The target is a PemK family transcriptional regulator from Paenibacillus. Its site spans several strands, a helical segment and neighbouring loops, and the binder is a 124-residue nanobody.

Target sequence: MAVAVERVTREVKKMDVWIANLGETNGVKTNIQKGQRPVIVMSNNIGNKYSPVVMVVPLSAQTQKGNLPTHVLLDKDKCGFDRHSVALFEQMRVLDKKDLACKVASIPHEYESSLNSTYKVVAGIN

Starting binder sequence: AVQLQASGGGFVQPGGSLRLSCAASGFTINAGGMGWFRQAPGKEREFVSYIIVGDGDTYYADSVKGRFTISRDNSKNTVYLQMNSLRAEDTATYYCAKPTISIDSPSNFFKQYWGQGTQVTVSS

Here is the predicted structure of the unmutated complex.
Amino acid sequence: MAVAVERVTREVKKMDVWIANLGETNGVKTNIQKGQRPVIVMSNNIGNKYSPVVMVVPLSAQTQKGNLPTHVLLDKDKCGFDRHSVALFEQMRVLDKKDLACKVASIPHEYESSLNSTYKVVAGIN
Amino acid sequence: AVQLQASGGGFVQPGGSLRLSCAASGFTINAGGMGWFRQAPGKEREFVSYIIVGDGDTYYADSVKGRFTISRDNSKNTVYLQMNSLRAEDTATYYCAKPTISIDSPSNFFKQYWGQGTQVTVSS
């Protein structure tokens, strides 16, 4: 059953945190984040404005497993989350904008350098 | 302890205006967002408005868009809801909340309320 969620039409911007629908596996076990999850938008704002799709990085509360160079730790108090969390850049994916349900936060600017650097790590860029 | 105090409710005729206030103590409004929710008798609580602290973006339920305005005053650690063009359907208890953005349970975002409500009654 789809819940009717009223929202203001707003642009999707880099560093936004949205609740997103990441799909389901229909009972197939997977290591990929699924279901409704918070994600950080990491695509650039020209693409965000004009493309029907965005690039996103899902968040996880499993910070004790997140010592990989493709992870960025996010402080719960600075970001407004219930728990410390980690951005999982190895699970970066494209989403249709229609799968973005609602914007819930914006990542503080102080994290931008870390996020950009970790994207380079995932992509193998020096 | 974290406390949120909603105030400013009352009785008003259709077409009138009210301004609700939500004062926070025990924390500073500096991350995530703050929101207003309402509950009419016999109905489930529903989302009204949300402000994202970091970039100032605002979000409104379609039923209140254009009539209500959320804002904040960091010097007073307070969030406001200016309600204009009030209708009978706006009659409810209004709650402010600092929703905790749940990393593992995203469906719960709009269900967290941290304060006593303030009654708004719109009638002739």

Numbering is sequential along each chain and follows no antibody scheme. In the starting model, binder CDR2 lies against the target strand around Lys103 and Val104, while CDR3 runs along the target loop from Gly80 to Arg83. All structures and effects on binding are computational predictions, not measurements. Each step changes the parent sequence, meaning the best design so far.

In step 1, the Gly32Thr+Ile103Asn+Phe109Val variant is predicted to be a far worse binder than the parent sequence. Binder Ile103 originally nestles among target Leu59, Ser60, Ala61, Phe81 and Ser85, and binder Phe109 covers target Val104. The variant cannot be placed reliably, possibly because polar or smaller replacements weaken these nonpolar contacts.

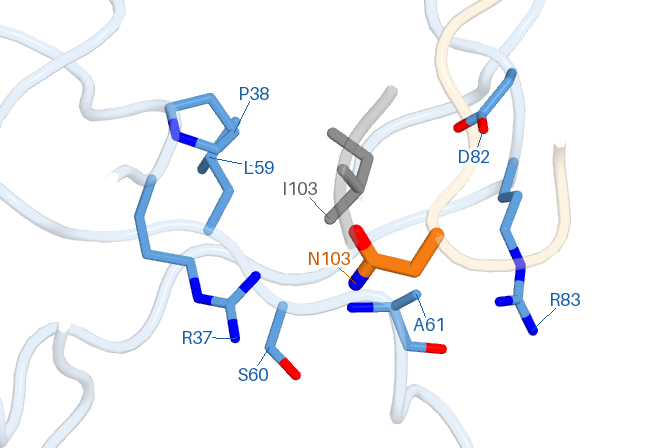
Ile103Asn is overlaid on the parent pose near target Leu59, Ser60 and Ala61, with the old side chain gray, the new one orange and target residues blue. Only one of the repeated predictions is pictured each time, with dashes for its possible hydrogen bonds; the discussion ignores those that don't recur across predictions.

In step 2, introducing Ile52Met+Ile101Gln sharply lowers predicted affinity. Both parent isoleucines touch target Val104, and binder Ile101 also meets target Gly80 and Phe81. No dependable binding geometry emerges, but a polar glutamine plausibly suits this hydrophobic patch poorly.

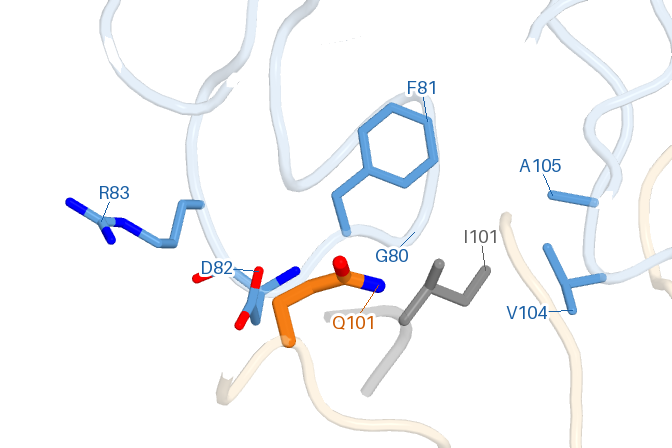
Ile101Gln is overlaid on the parent pose near target Phe81, Asp82 and Val104.

In step 3, the Ile52Trp+Asp57Ser+Ser107Thr variant is expected to lose much of its affinity. Its placement is uncertain. Tryptophan may crowd the target strand where binder Ile52 sits, and serine cannot reproduce the salt bridge from binder Asp57 to target Lys103.

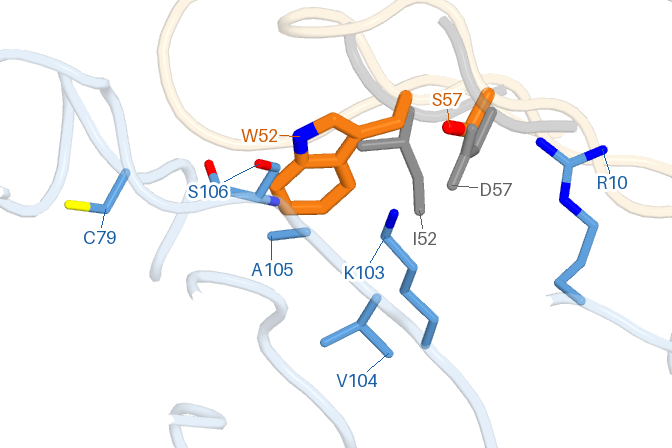
Ile52Trp+Asp57Ser is overlaid on the parent pose beside target Lys103 to Ser106.

In step 4, Tyr59Gln+Asp104Trp+Ser107Tyr appears highly detrimental to modelled binding. Of the replaced residues, only Asp104 engages the target substantially, through a salt bridge to target Arg83. Trading that carboxylate for a bulky ring may contribute, although the new contacts cannot be established.

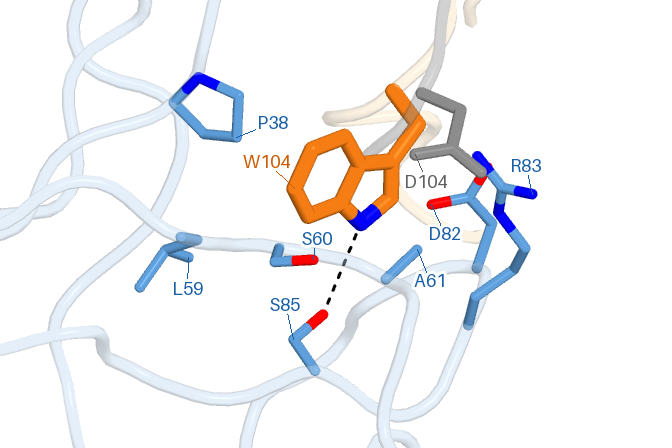
Asp104Trp is shown with target Ala61, Asp82 and Arg83.

In step 5, the Asp57Asn+Ile103Glu+Asp104Pro interface is predicted to bind far worse. The changes remove the charges that pair with target Lys103 and Arg83, and put a carboxylate where isoleucine meets target Leu59 and Phe81. Any of these could explain why no reliable complex is obtained.

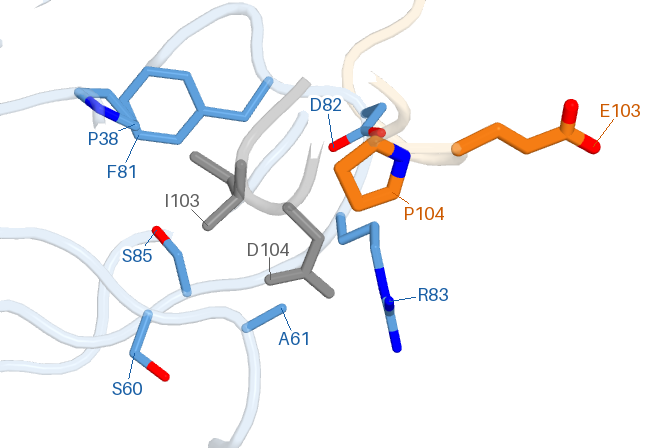
Ile103Glu+Asp104Pro is overlaid on the parent pose near target Ala61, Phe81 and Arg83.

In step 6, the Ile52Leu+Ser102Thr+Phe109Leu variant looks like a worse binder in the prediction. In the parent, binder Ile52 and Phe109 rest on target Val104, and binder Ser102 hydrogen-bonds to target Asp82. Even these conservative changes leave the docking uncertain, suggesting that shape matters alongside chemical class.

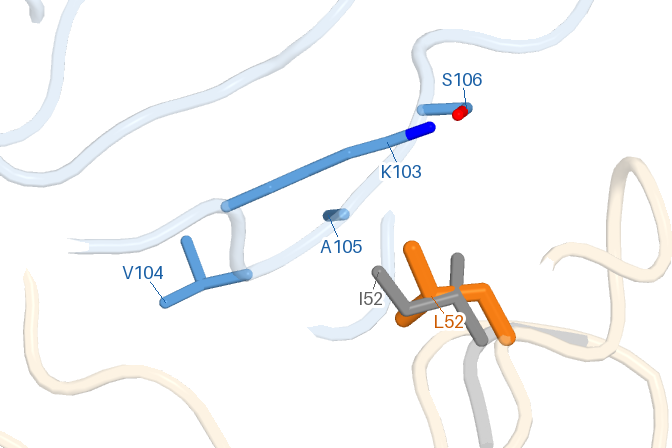
Ile52Leu is shown beside target Lys103 to Ser106.

In step 7, introducing Gly32Ser+Asp57Phe+Ile101Asp greatly lowers computed affinity. The variant has no trustworthy orientation. Phenylalanine cannot form a salt bridge with target Lys103, and burying aspartate between target Phe81 and Val104 would probably be costly.

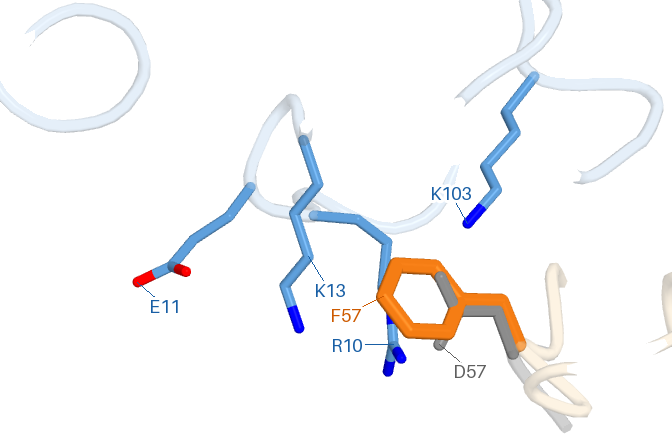
Asp57Phe is overlaid on the parent pose near target Arg10, Lys13 and Lys103.

In step 8, the Ser102Arg+Asp104Glu variant is expected to gain considerable affinity and becomes the parent sequence. Binder Arg102 lies against target Asp82, replacing the serine hydrogen bond. The acid at binder position 104 switches its salt bridge from target Arg83 to Arg37, and also touches target Ala61 and hydrogen-bonds to its backbone. Binder Tyr59 gains contact with target Arg10. Better charge pairing may underlie the gain, but neither change is tested alone.

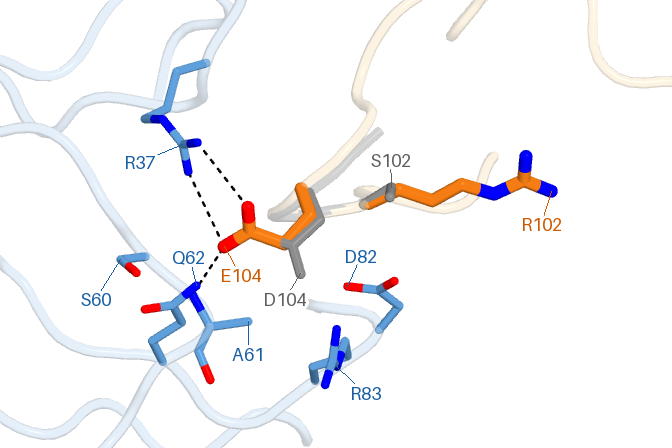
Ser102Arg+Asp104Glu is shown with target Arg37, Ala61, Asp82 and Arg83.

In step 9, Ala31Gly+Thr58Ala+Pro106Thr appears detrimental to predicted binding. Binder Pro106 sits against target Ile19, Gln36, Arg37 and Pro38, whereas threonine only grazes Gln36. Binder Ala58 gains a backbone hydrogen bond to target Arg10, but binder Tyr59 leaves target Lys103. Reduced packing or a looser CDR3 may outweigh the new bond.

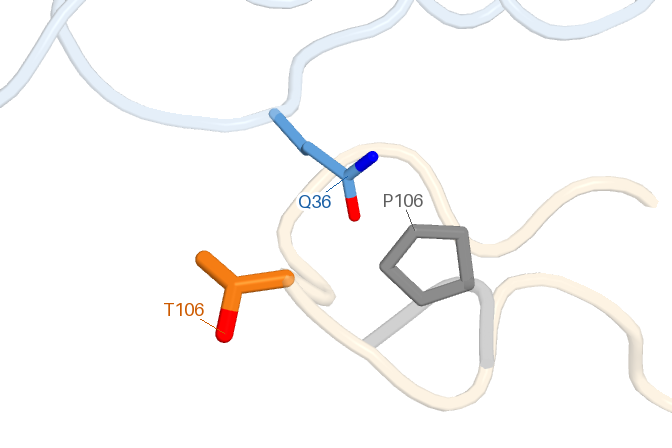
Pro106Thr is shown near target Gln36, with the parent overlaid on the new pose.

In step 10, the Thr58Gln+Ile103Ser+Pro106Trp interface is computed to bind much worse. Binder Ser103 makes a backbone hydrogen bond to target Arg37 but abandons the isoleucine's pocket, and binder Trp106 only brushes target Gln36 and Val104. Unchanged binder Glu104 also loses its bonds to target Arg37 and Ala61, suggesting that this stretch of CDR3 is dislodged.

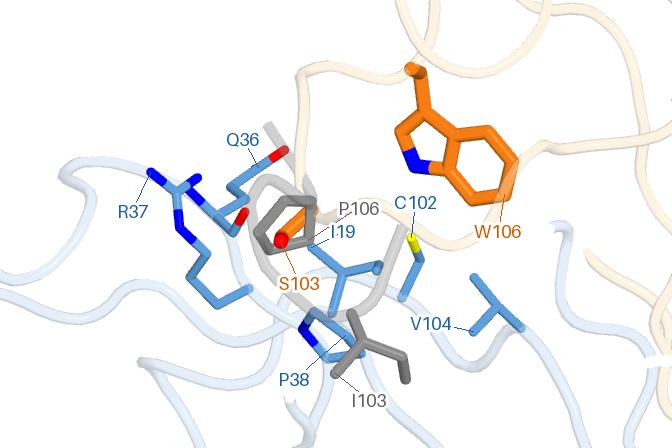
Ile103Ser+Pro106Trp is shown near target Gln36, Arg37 and Pro38, with the parent overlaid on the new pose.

In step 11, the Gly33Thr+Ile101Val+Ser105Gly variant is predicted to be a better binder and is carried forward. Binder Thr33 settles against target Val104, which glycine scarcely reaches. Binder Val101 keeps the contacts with target Phe81, Asp82 and Val104, adding contact with Pro38 and a backbone hydrogen bond to Gly80. Binder position 105 stays clear of the target. A closer fit may explain the gain, even though binder Pro106 withdraws from target Ile19 and Gln36.

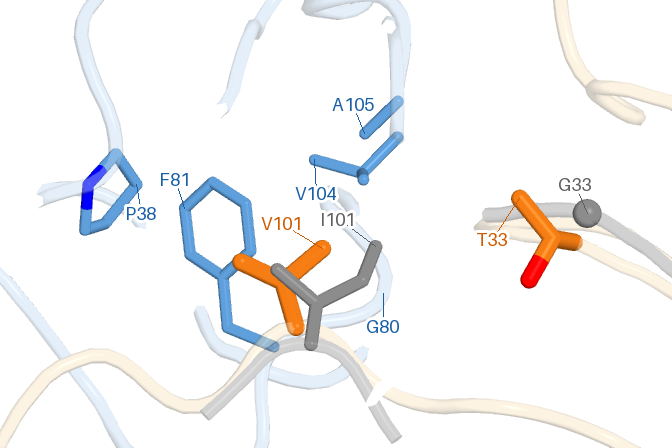
Gly33Thr+Ile101Val is shown with target Pro38, Gly80, Phe81 and Val104.

In step 12, introducing Ala31Gly+Thr100Ala+Phe109Pro strongly lowers predicted affinity. Binder Gly31 retains little contact with target Lys78, while binder Ala100 keeps target Phe81 and adds Asp82. Binder Pro109 meets target Ile19, leaving target Val104 to binder Phe110. These exchanges do not clearly explain so large a loss; proline may distort the loop or poorly replace the aromatic ring.

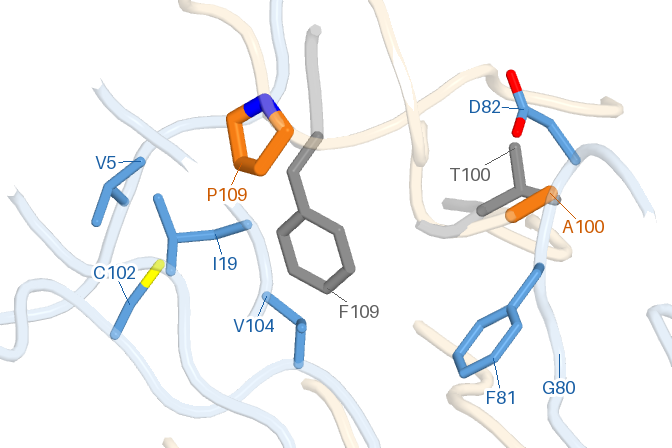
Thr100Ala+Phe109Pro is shown with target Ile19, Phe81, Asp82 and Val104.

In step 13, the Tyr50Val+Asp55Leu+Thr100Ile variant is expected to lose a great deal of affinity. Valine cannot replace the hydrogen bond from binder Tyr50 to the backbone of target Lys103. Leucine removes the like-charge approach of binder Asp55 to target Asp16, but also its salt bridge to target Lys103. With no reliable model of the complex, these losses remain possible causes only.

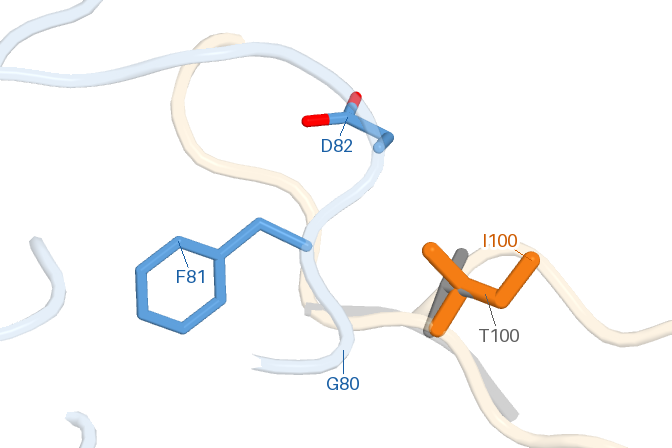
Thr100Ile is shown beside target Gly80, Phe81 and Asp82.

In step 14, Thr33Ile+Ile103Ala+Glu104Ala appears severely detrimental to computed binding. Binder Ile33 still contacts target Val104, but binder Ala103 hardly reaches the pocket walls, and binder Ala104 gives up the bonds to target Arg37 and Ala61. Binder Val101 also loses its hold on target Pro38 and Gly80. The two truncations are the likelier cause.

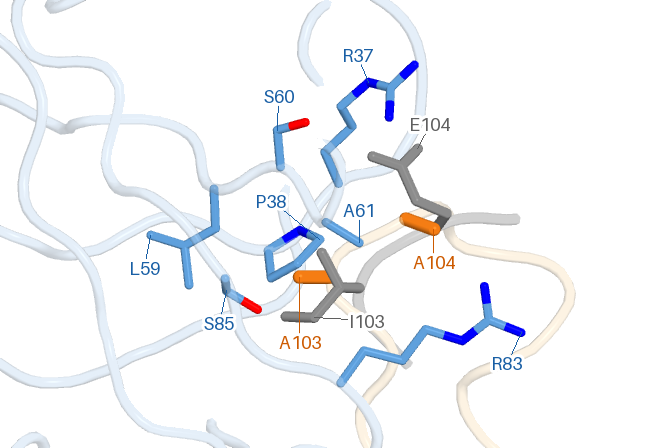
Ile103Ala+Glu104Ala is shown with target Arg37, Leu59, Ala61 and Ser85.

In step 15, the Thr100Ala+Gln112Lys interface is predicted to bind worse. Binder position 100 shifts from target Phe81 to Asp82, which binder Lys111 now also touches, and binder position 112 makes no lasting contact in either form. Binder Phe110 replaces Phe109 on target Val104. The contacts offer no clear reason for the decline.

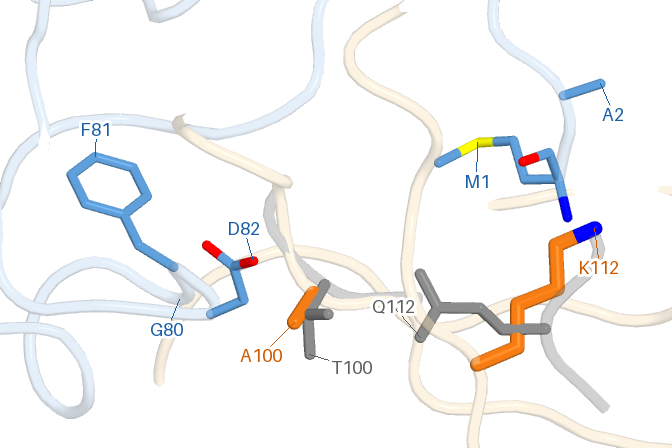
Thr100Ala+Gln112Lys is shown with target Met1, Ala2, Phe81 and Asp82.

In step 16, the Thr33Tyr+Asp55Leu+Ile103Tyr variant is modelled as a far worse binder than the parent sequence. Its position on the target is unresolved. The tyrosines may be too large for the spaces beside target Val104 and Leu59, and leucine again removes a charged partner of target Lys103.

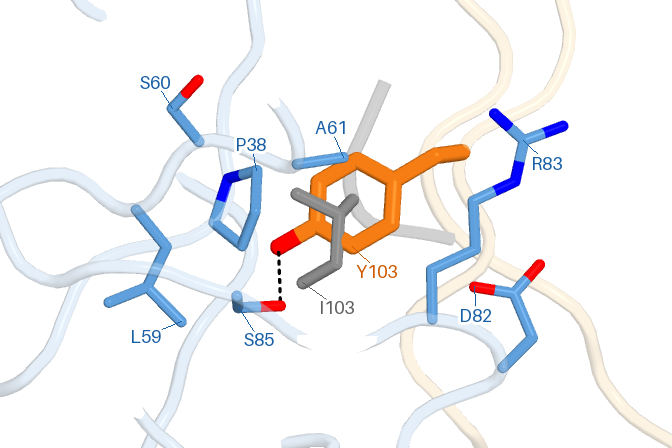
Ile103Tyr is shown with target Leu59, Ser60, Ala61 and Ser85.

In step 17, introducing Ala31Gly+Pro99Leu+Thr100Ala raises predicted affinity, giving a new parent sequence. Binder Gly31 trades packing against target Lys78 for a backbone hydrogen bond with target Gly80, which binder Leu99 lightly touches. Binder position 100 moves from target Phe81 to Asp82, and binder Phe109 from target Val104 to Ile19, Gln36 and Cys102. Ala31Gly and Thr100Ala also occur in poorer variants, so removing the proline may let the loops settle differently, although no variant isolates that change.

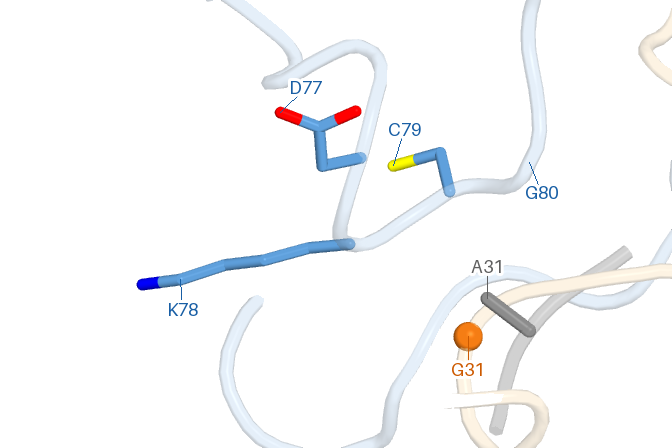
Ala31Gly is shown beside target Asp77 to Gly80.

In step 18, the Glu104Asp+Asn108Asp+Gln112Lys variant is expected to keep roughly the affinity of the parent sequence, which is retained. Binder Asp104 reproduces the glutamate's interactions with target Arg37 and Ala61, and binder positions 108 and 112 have no persistent contact before or after. Either acid therefore seems adequate in this background.

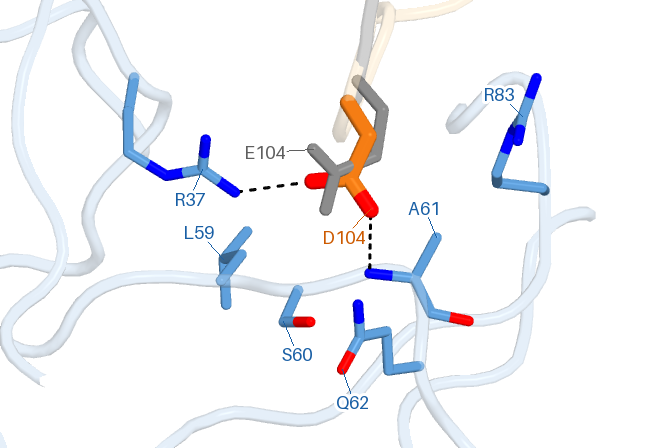
Glu104Asp is shown with target Arg37, Ala61 and Arg83.

The best design overall comes from step 17 and carries Ala31Gly+Gly33Thr+Pro99Leu+Thr100Ala+Ile101Val+Ser102Arg+Asp104Glu+Ser105Gly. It is predicted to bind far better than the starting design, with a confidently modelled interface.

Final binder sequence: AVQLQASGGGFVQPGGSLRLSCAASGFTINGGTMGWFRQAPGKEREFVSYIIVGDGDTYYADSVKGRFTISRDNSKNTVYLQMNSLRAEDTATYYCAKLAVRIEGPSNFFKQYWGQGTQVTVSS

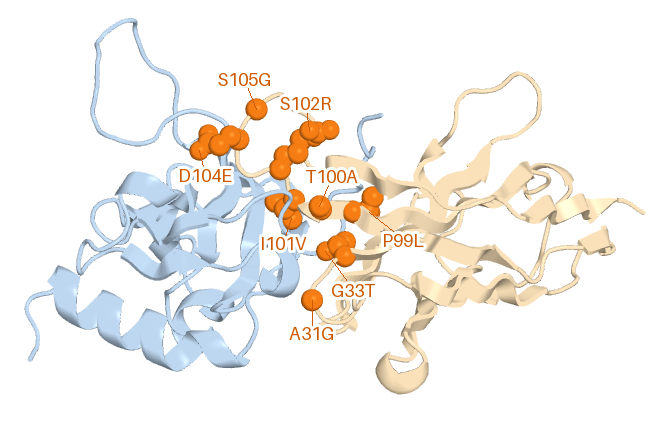
The final complex is shown with the target pale blue, the binder pale orange and side chains that differ from the start as orange spheres.

The predictions favor a binder whose CDR3 pairs its backbone with target Gly80 and Asp82 and presents branched hydrophobic side chains: valine or isoleucine at position 101 against target Phe81 and Val104, and isoleucine at 103 in the pocket by target Leu59. They favor an acid at binder position 104 for target Arg37 and Ala61, accompanied in the best design by Arg102 against target Asp82. Binder Phe109 and Phe110 cover the surface around target Ile19 and Val104, while binder Gly31 and Thr33 hydrogen-bond to the target backbone. In CDR2, the favored arrangement keeps Ile52 on the target strand, with binder Tyr50, Asp55 and Asp57 engaging target Lys103.

The predictions disfavor polar residues at binder position 101, small, polar or aromatic residues at 103, loss of the acids at 55, 57 or 104, and the tested replacements of Ile52, Pro106 and Phe109. Because every step combines changes, these preferences for individual positions remain inferences.